# Binding an exposed hydrophobic patch on an SRPBCC protein

A surface that mixes greasy and charged side chains poses a chemical problem: a binder must shield the first kind from water without leaving the second buried and unpaired. Our target, an SRPBCC family protein from Halobellus, has such a surface, and our binder is a helical miniprotein of 93 residues.

Target sequence: MREVALSEFVLARPPAVHRALSPSEMVAAEGTFEIADTREDEAGTAIVASAPGVTVLLRFQPRENGLAYTAAGEVGPFDHLETEVTVEPERNGSRVTMRSTVSLNLPVPFADRIAAWKRRGELRRALDELVDSVP

Starting binder: DEDELSFEDMMFLFFLLYEIWVENKKDGGYKDKEFLELAEEFAEAFVKYVEKNGLDIERVIEALNAMSNDEDYKEFVEFFKSLAYEALRKLLQ

Computed backbone of the complex, before any changes:
């Protein structure tokens, strides 16, 4: 199991950054999966995301200062995928942190390292898109 | 046996490495030492799989090369080929 984390300062107040957080835009910006379906309920947003030969179910949970999501059940290639986005006040803006923990369902230790590398790139793209989307 | 990669798992990791390589190529980062280490570790596992199953490494690489005519993909297969032959040399020493 591997953890990756990215952090960036955004010149926007935390409520504005928090309002810009969007599960569907985050999945799209990450760039690995296309969104096949979106469901909303009282527990949060569920997104069915797909790529050739791969389908995952992502469950997004609201947080007071951000959001979090996991790969639900045993659907898809992940043994574990958990991501948390936090938005905290910093100076005259916000500190946005994206932290993800990943493990593939594969019997070799380097597989998780490869997945972590891919995950870091995904988080970089999601963070950049969030920053660009804030006024 | 229970901890062995299947052919399908091996191909999944191969294409995952390809995607990372393409992403890093845009930034000039495909020469990153961490990526190279991961690619080398995968190449070692790939070669062990090929040898264990009595396959011809050259034919397997030719089959990989034939899967797409995309220029970036062809370049990645050449990059991977160099790692695979280095791994084979080490295995056979």
């Amino acid at each position: 199991m591997r953890e990756v984390a990215l952090s960036e300062f955004v010149l926007a107040r935390p409520p504005a950054v928090h309002r810009a957080l969007s599960p569907s835009e985050m999945v799209a910006a990450e760039g690995t999966f296309e969104i096949a379906d979106t469901r909303e309920d009282e527990a949060g947003t569920a997104i069915v995301a797909s790529a050739p030969g791969v389908t995952v179910l992502l469950r997004f949970q609201p947080r007071e200062n951000g959001l979090a999501y996991t790969a639900a059940g045993e659907v898809g290639p992940f043994d574990h995928l958990e991501t948390e986005v936090t938005v905290e006040p910093e100076r005259n803006g916000s500190r946005v942190t994206m932290r993800s923990t990943v493990s593939l369902n594969l019997p070799v230790p380097f597989a998780d390292r490869i997945a972590a590398w891919k995950r870091r790139g995904e988080l970089r793209r999601a963070l950049d898109e969030l920053v660009d989307s804030v006024p | 046996d229970e901890d062995e990669l299947s052919f399908e798992d091996m191909m999944f990791l191969f294409f995952l490495l390809y995607e990372i390589w393409v992403e890093n190529k845009k930034d000039g980062g495909y020469k990153d030492k961490e990526f190279l280490e991961l690619a080398e570790e995968f190449a070692e596992a790939f070669v062990k799989y090929v040898e264990k199953n009595g396959l011809d490494i050259e034919r397997v690489i030719e089959a990989l090369n034939a899967m797409s005519n995309d220029e970036d993909y062809k370049e990645f297969v050449e990059f991977f080929k160099s790692l695979a032959y280095e791994a084979l040399r080490k295995l056979l020493q």

Every structure and outcome here is computed, and no binding has been measured.

The binder's first two helices lie against a target helix bearing Phe110, Ile114 and Trp117 among the basic Arg113, Lys118 and Arg125. Nearby target loops supply Pro77, Leu104 and Leu106. Each candidate edits the best design so far and is compared with it.

## The amino-terminal loop and first helix

The first candidate changes leucine 5 to glutamine and glutamate 34 to glycine, and in the modelled complex it appears to bind more weakly. Leu5 rests on the target's Leu106, Pro107 and Val108, whereas polar Gln5 finds no lasting partner. Gly34 loses most of the glutamate's contact with target Trp117 and may also loosen its helix. Either edit could be responsible.

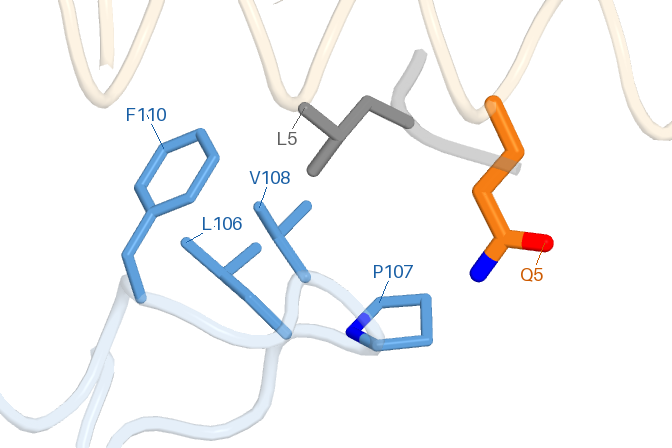
Leucine 5 to glutamine near Leu106, Pro107 and Val108, with the old side chain gray, the new one orange and target residues blue. In every panel, a dashed line is a polar contact in that particular model; only those that persist from model to model count as bonds in the text.

With leucine 5 to phenylalanine and leucine 13 to phenylalanine, binding is expected to decrease sharply. Leu13 normally sits against the target's Leu106 and Ala111, but this candidate cannot be placed reliably on the target. Both edits preserve hydrophobicity, so size or shape is the likelier problem.

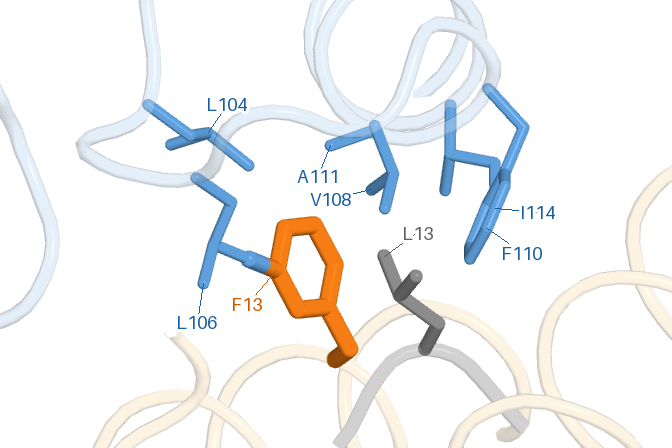
Leucine 13 to phenylalanine among target Leu106, Ala111 and Ile114.

The binder with leucine 13 to tryptophan alone is predicted to fall far short of the best design so far. Again no trustworthy complex emerges. This isolates position 13, and suggests that the space beside target Leu106 and Ala111 cannot take a large ring.

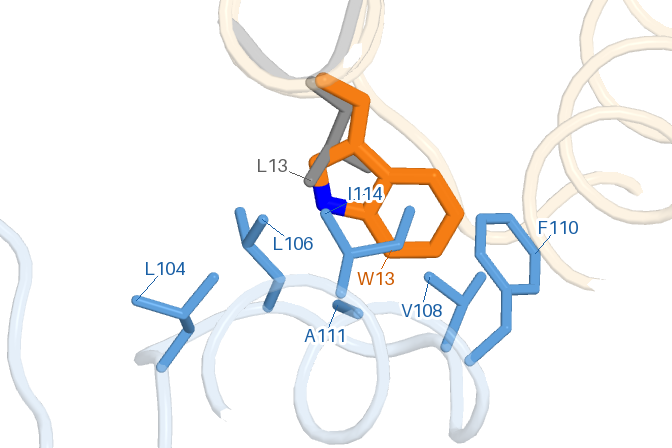
Leucine 13 to tryptophan, overlaid on the earlier pose, near target Leu106, Ala111 and Ile114.

Changing leucine 5 to valine and leucine 17 to aspartate is expected to weaken the complex greatly. The binding geometry becomes uncertain. Valine merely shortens a hydrophobic side chain, while aspartate puts a charge where Leu17 covers the target's Ile114. The cost of stripping water from that charge is a plausible cause, though the edits are not separated.

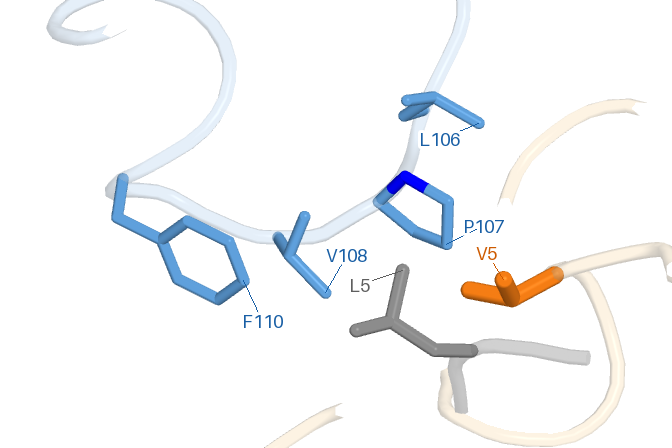
Leucine 5 to valine beside target Leu106, Pro107 and Val108.

## Around the target's Trp117

For aspartate 32 to leucine with glutamate 34 to valine, predicted binding moves steeply downward. Both original residues touch the target's Trp117, and their replacements give no dependable arrangement. Hydrophobic groups might seem suited to an indole ring, but acidic residues often stabilize the start of a helix, as they may here, and valine favors helices poorly.

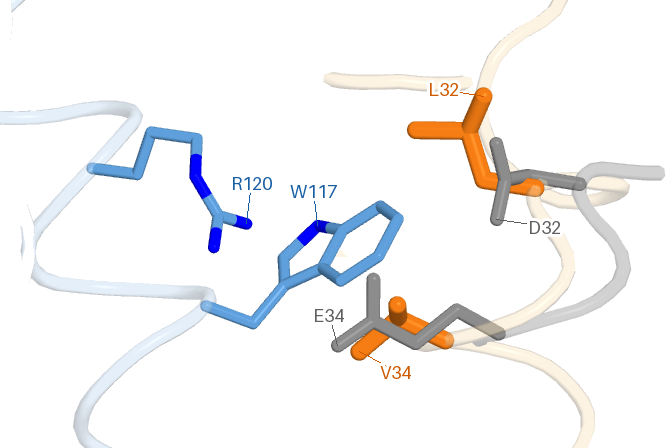
Aspartate 32 to leucine and glutamate 34 to valine, overlaid on the earlier pose, near target Trp117 and Arg120.

For isoleucine 20 to tyrosine with aspartate 32 to methionine, the model expects binding to fall. Ile20 touches both Trp117 and Lys118 of the target; Tyr20 keeps only the tryptophan, and Met32 disengages. The binder's Glu34 and Phe35 also leave Trp117, and its Glu23 loses a salt bridge to Lys118. The bulkier ring may be displacing its neighbors.

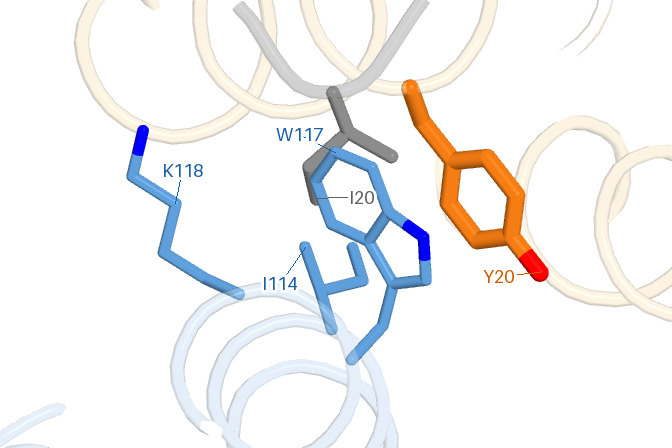
Isoleucine 20 to tyrosine beside target Ile114, Trp117 and Lys118.

The next candidate combines leucine 17 to lysine, glutamate 23 to tyrosine, glutamate 34 to glutamine and glutamate 41 to isoleucine, and is modelled as a much weaker binder. It has no convincing docked position. The edits place a charge at the contact with target Ile114 and remove the acids paired with target Lys118, Arg125 and Arg113, so several causes are possible.

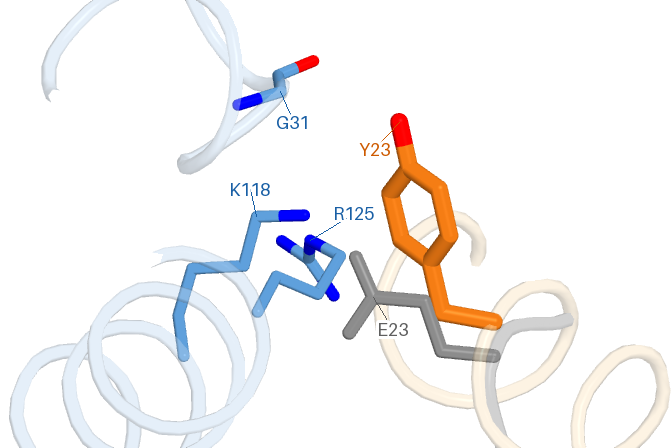
Glutamate 23 to tyrosine, overlaid on the earlier pose, near target Lys118 and Arg125.

## Along the first helix

With aspartate 1 to serine and aspartate 9 to glutamate, binding is expected to increase, and this becomes the best design so far. Position 1 stays clear of the target, while Glu9 touches target Leu106 just as aspartate does. Glutamate is longer and suits a helix better, which may help, but the contacts themselves offer no explanation.

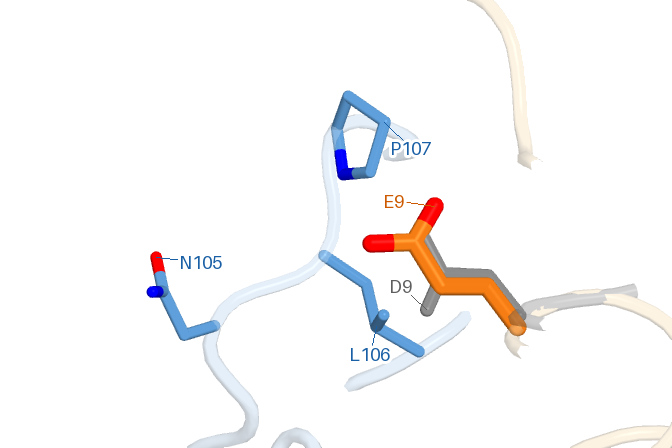
Aspartate 9 to glutamate beside target Asn105, Leu106 and Pro107.

The binder with glutamate 2 to aspartate, leucine 13 to tyrosine, aspartate 32 to alanine and glutamate 34 to alanine is predicted to perform far worse. Its placement is unreliable. Two contacts with target Trp117 are edited here, so the blame is uncertain, but another aromatic at position 13 fits the idea of crowding near target Ala111.

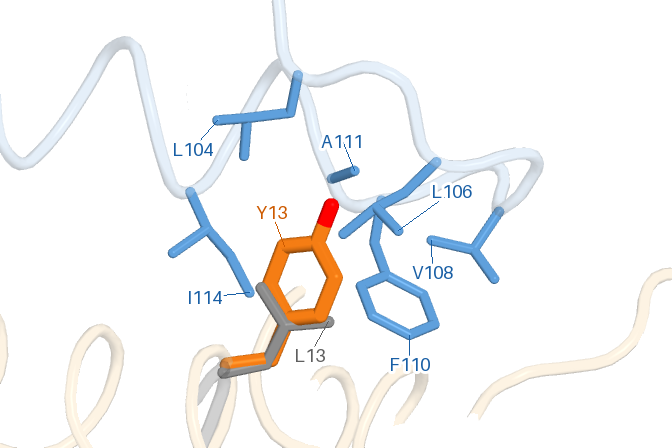
Leucine 13 to tyrosine among target Leu106, Ala111 and Ile114.

Changing leucine 16 to alanine is expected to strengthen the complex, and the edit is carried forward. Leu16 touches the target's Ile114 and Lys118; alanine retains only Lys118. The binder's Leu13 now reaches Ile114 and its Glu19 pairs with target Arg125. There are costs: binder Phe12 leaves target Val54, Glu23 loses its bridge to Lys118, and Glu19 approaches the like-charged target Glu122. On balance, a small side chain seems to let the helix settle more favorably.

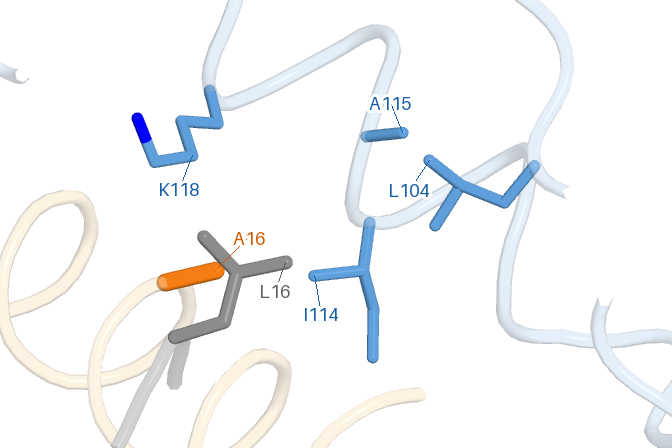
Leucine 16 to alanine near target Ile114, Ala115 and Lys118.

## The margins of the interface

For aspartate 3 to glycine with aspartate 32 to asparagine, predicted binding moves in neither direction, and the edits are not kept. Position 3 still only grazes target Pro107, and Asn32 preserves the contact with target Trp117. Asparagine resembles aspartate in shape and polarity, so the charge at position 32 appears dispensable.

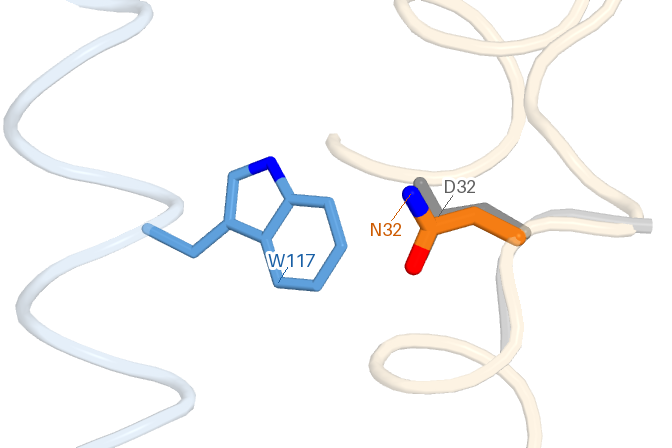
Aspartate 32 to asparagine beside target Trp117.

For methionine 11 to leucine, the model expects binding to hold, so the best design so far stands. Neither side chain makes sustained contact with the target, and exchanging similar hydrophobic residues there would be expected to matter little.

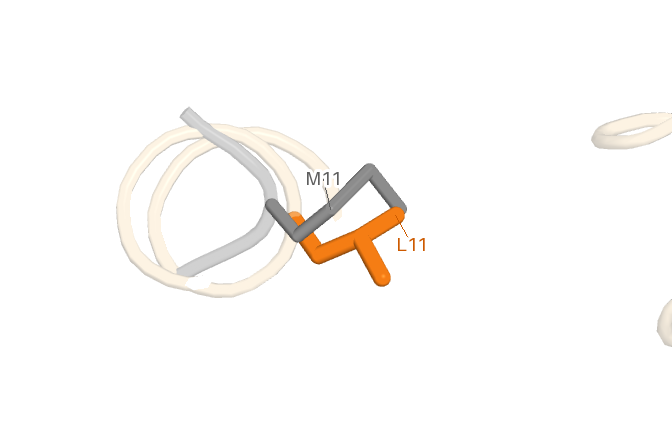
Methionine 11 to leucine, with no target residue near enough to draw.

The candidate with asparagine 24 to lysine and glutamate 34 to glutamine seems, as modelled, a weaker binder. Lys24 gains contact with target Trp117, but binder Leu38 loses its own, and Ala16 leaves target Lys118. In the best design so far, Glu34 forms a salt bridge with target Arg113, which neutral glutamine cannot retain. Both edits also make the binder more positive, which probably suits this basic helix poorly.

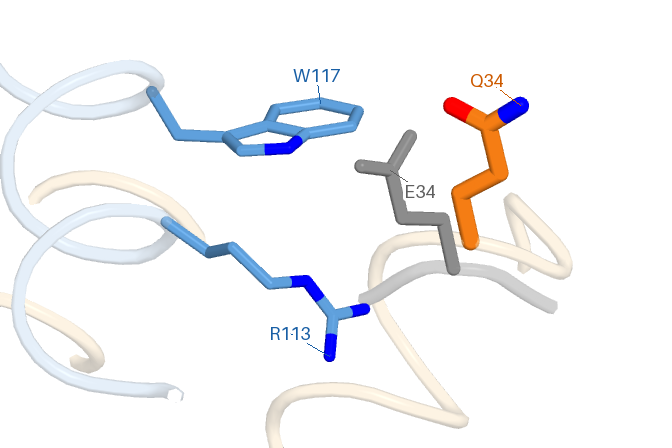
Glutamate 34 to glutamine near target Arg113 and Trp117.

With glutamate 2 to leucine and glutamate 23 to tyrosine, binding is expected to decrease. Position 2 gives up only a glancing contact with target Pro107. Tyr23 lies against target Arg125, replacing the glutamate's salt bridge. That lost charge pair is the more likely cause, although neither edit is tested alone.

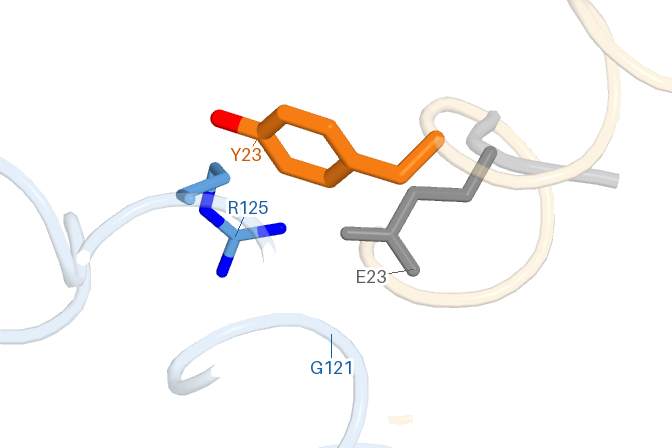
Glutamate 23 to tyrosine near target Gly121 and Arg125.

## Facing the target's loops

The binder with phenylalanine 12 to alanine and glutamate 37 to isoleucine is predicted to underperform the best design so far. Phe12 covers the target's Pro77 and Leu104, which alanine cannot reach, while position 37 only brushes target Arg113 either way. Trimming here probably leaves a hydrophobic gap.

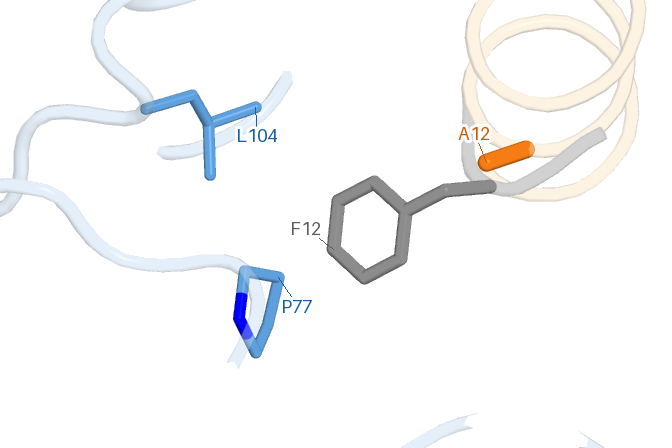
Phenylalanine 12 to alanine beside target Pro77 and Leu104.

Together, glutamate 9 to histidine, methionine 11 to leucine, glutamate 23 to aspartate and phenylalanine 79 to leucine are expected to strengthen the complex, and all are carried forward. His9 keeps the contact with target Leu106, adds Pro77 and Leu104, and hydrogen bonds to the Pro77 backbone. Asp23 preserves the bridge to target Arg125, Leu11 skims target Pro52 and Gly53, and Leu79 stays off the interface.

The binder's Glu8, Phe12 and Leu13 now reach target Gly76, Phe78 and Leu104, respectively, while its Leu5 leaves Pro107 and Val108 and Leu13 leaves Leu106. Histidine, a flat ring that can also hydrogen bond, is an attractive explanation, but the gain belongs to the set.

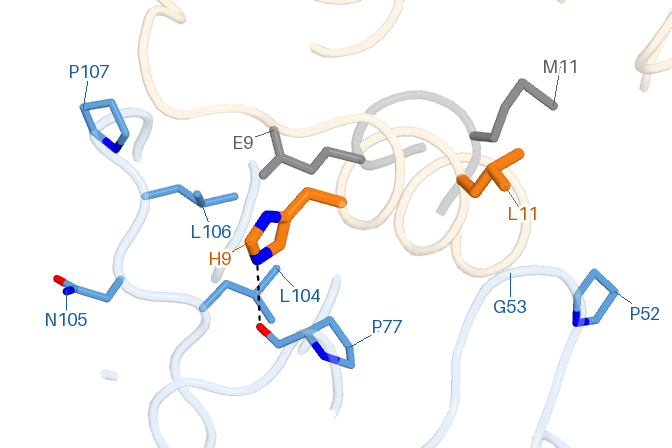
Glutamate 9 to histidine and methionine 11 to leucine near target Pro52, Gly53, Pro77, Leu104 and Leu106.

## The second helix and the loop before it

For lysine 31 to tyrosine with glutamate 41 to leucine, predicted binding stays about level, and neither edit is kept. Tyr31 loses the lysine's contact with target Trp117. Leu41 still touches target Phe110 but cannot pair with Arg113. The binder's Asp32 now meets Trp117 and its Glu34 takes up Arg113, apparently compensating.

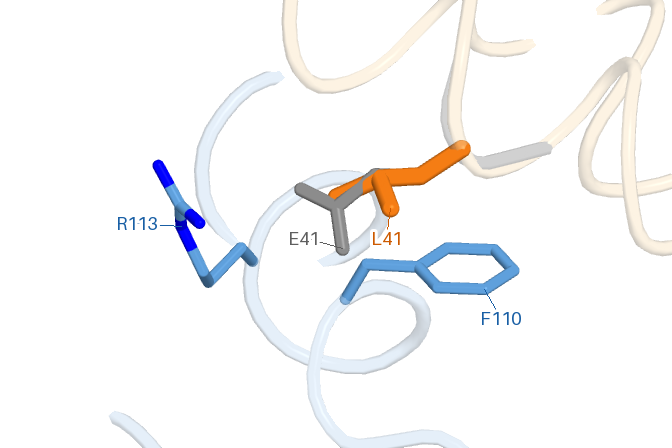
Glutamate 41 to leucine beside target Phe110 and Arg113.

For lysine 31 to asparagine, the model expects binding to hold, and the best design so far is unchanged. Position 31 again leaves target Trp117, and binder Glu34 again pairs with target Arg113. The lysine's contact seems readily replaced.

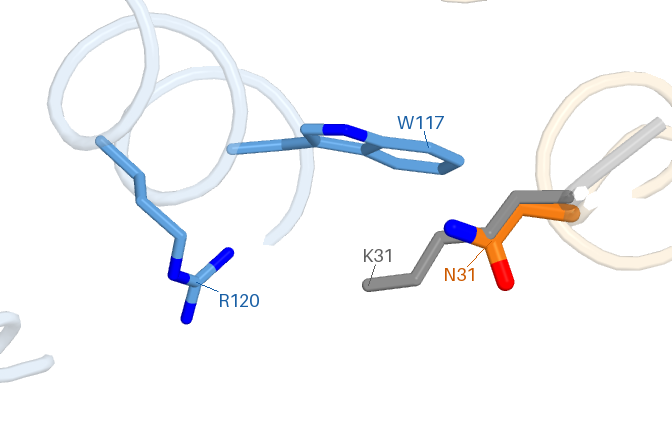
Lysine 31 to asparagine near target Trp117 and Arg120.

## The whole interface

The best design overall carries Ser1, His9, Leu11, Ala16, Asp23 and Leu79. Its interface is modelled with confidence, and it is predicted to bind far better than the starting design.

Final binder: SEDELSFEHMLFLFFALYEIWVDNKKDGGYKDKEFLELAEEFAEAFVKYVEKNGLDIERVIEALNAMSNDEDYKEFVELFKSLAYEALRKLLQ

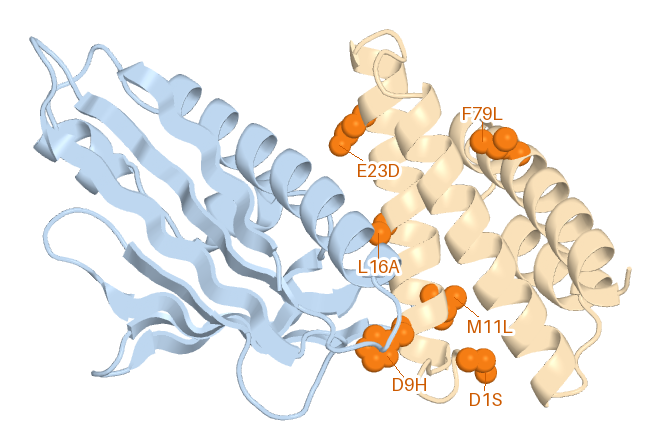
The final complex, with the target pale blue, the binder pale orange and side chains that differ from the start as orange spheres.

The predictions favor a hydrophobic center of carefully chosen sizes: binder Phe12 against target Pro77, Phe78 and Leu104, Leu13, Leu17 and Ile20 around target Ile114, and a small alanine at 16. Histidine at 9 appears to suit the target's loops. On the second helix, Phe35, Leu38, Phe42 and Ala45 cover target Trp117 and Phe110, though these positions are never edited.

At the rim, the predictions favor acids at binder positions 19 and 23 facing target Lys118 and Arg125, an acid at 34 or 41 available to target Arg113, and a small polar residue at 32. They argue most clearly against aromatics at 13. With less certainty, because the edits come in groups, they also disfavor charge at 17, trimming Phe12, enlarging Ile20 and removing the acids at 23 or 34.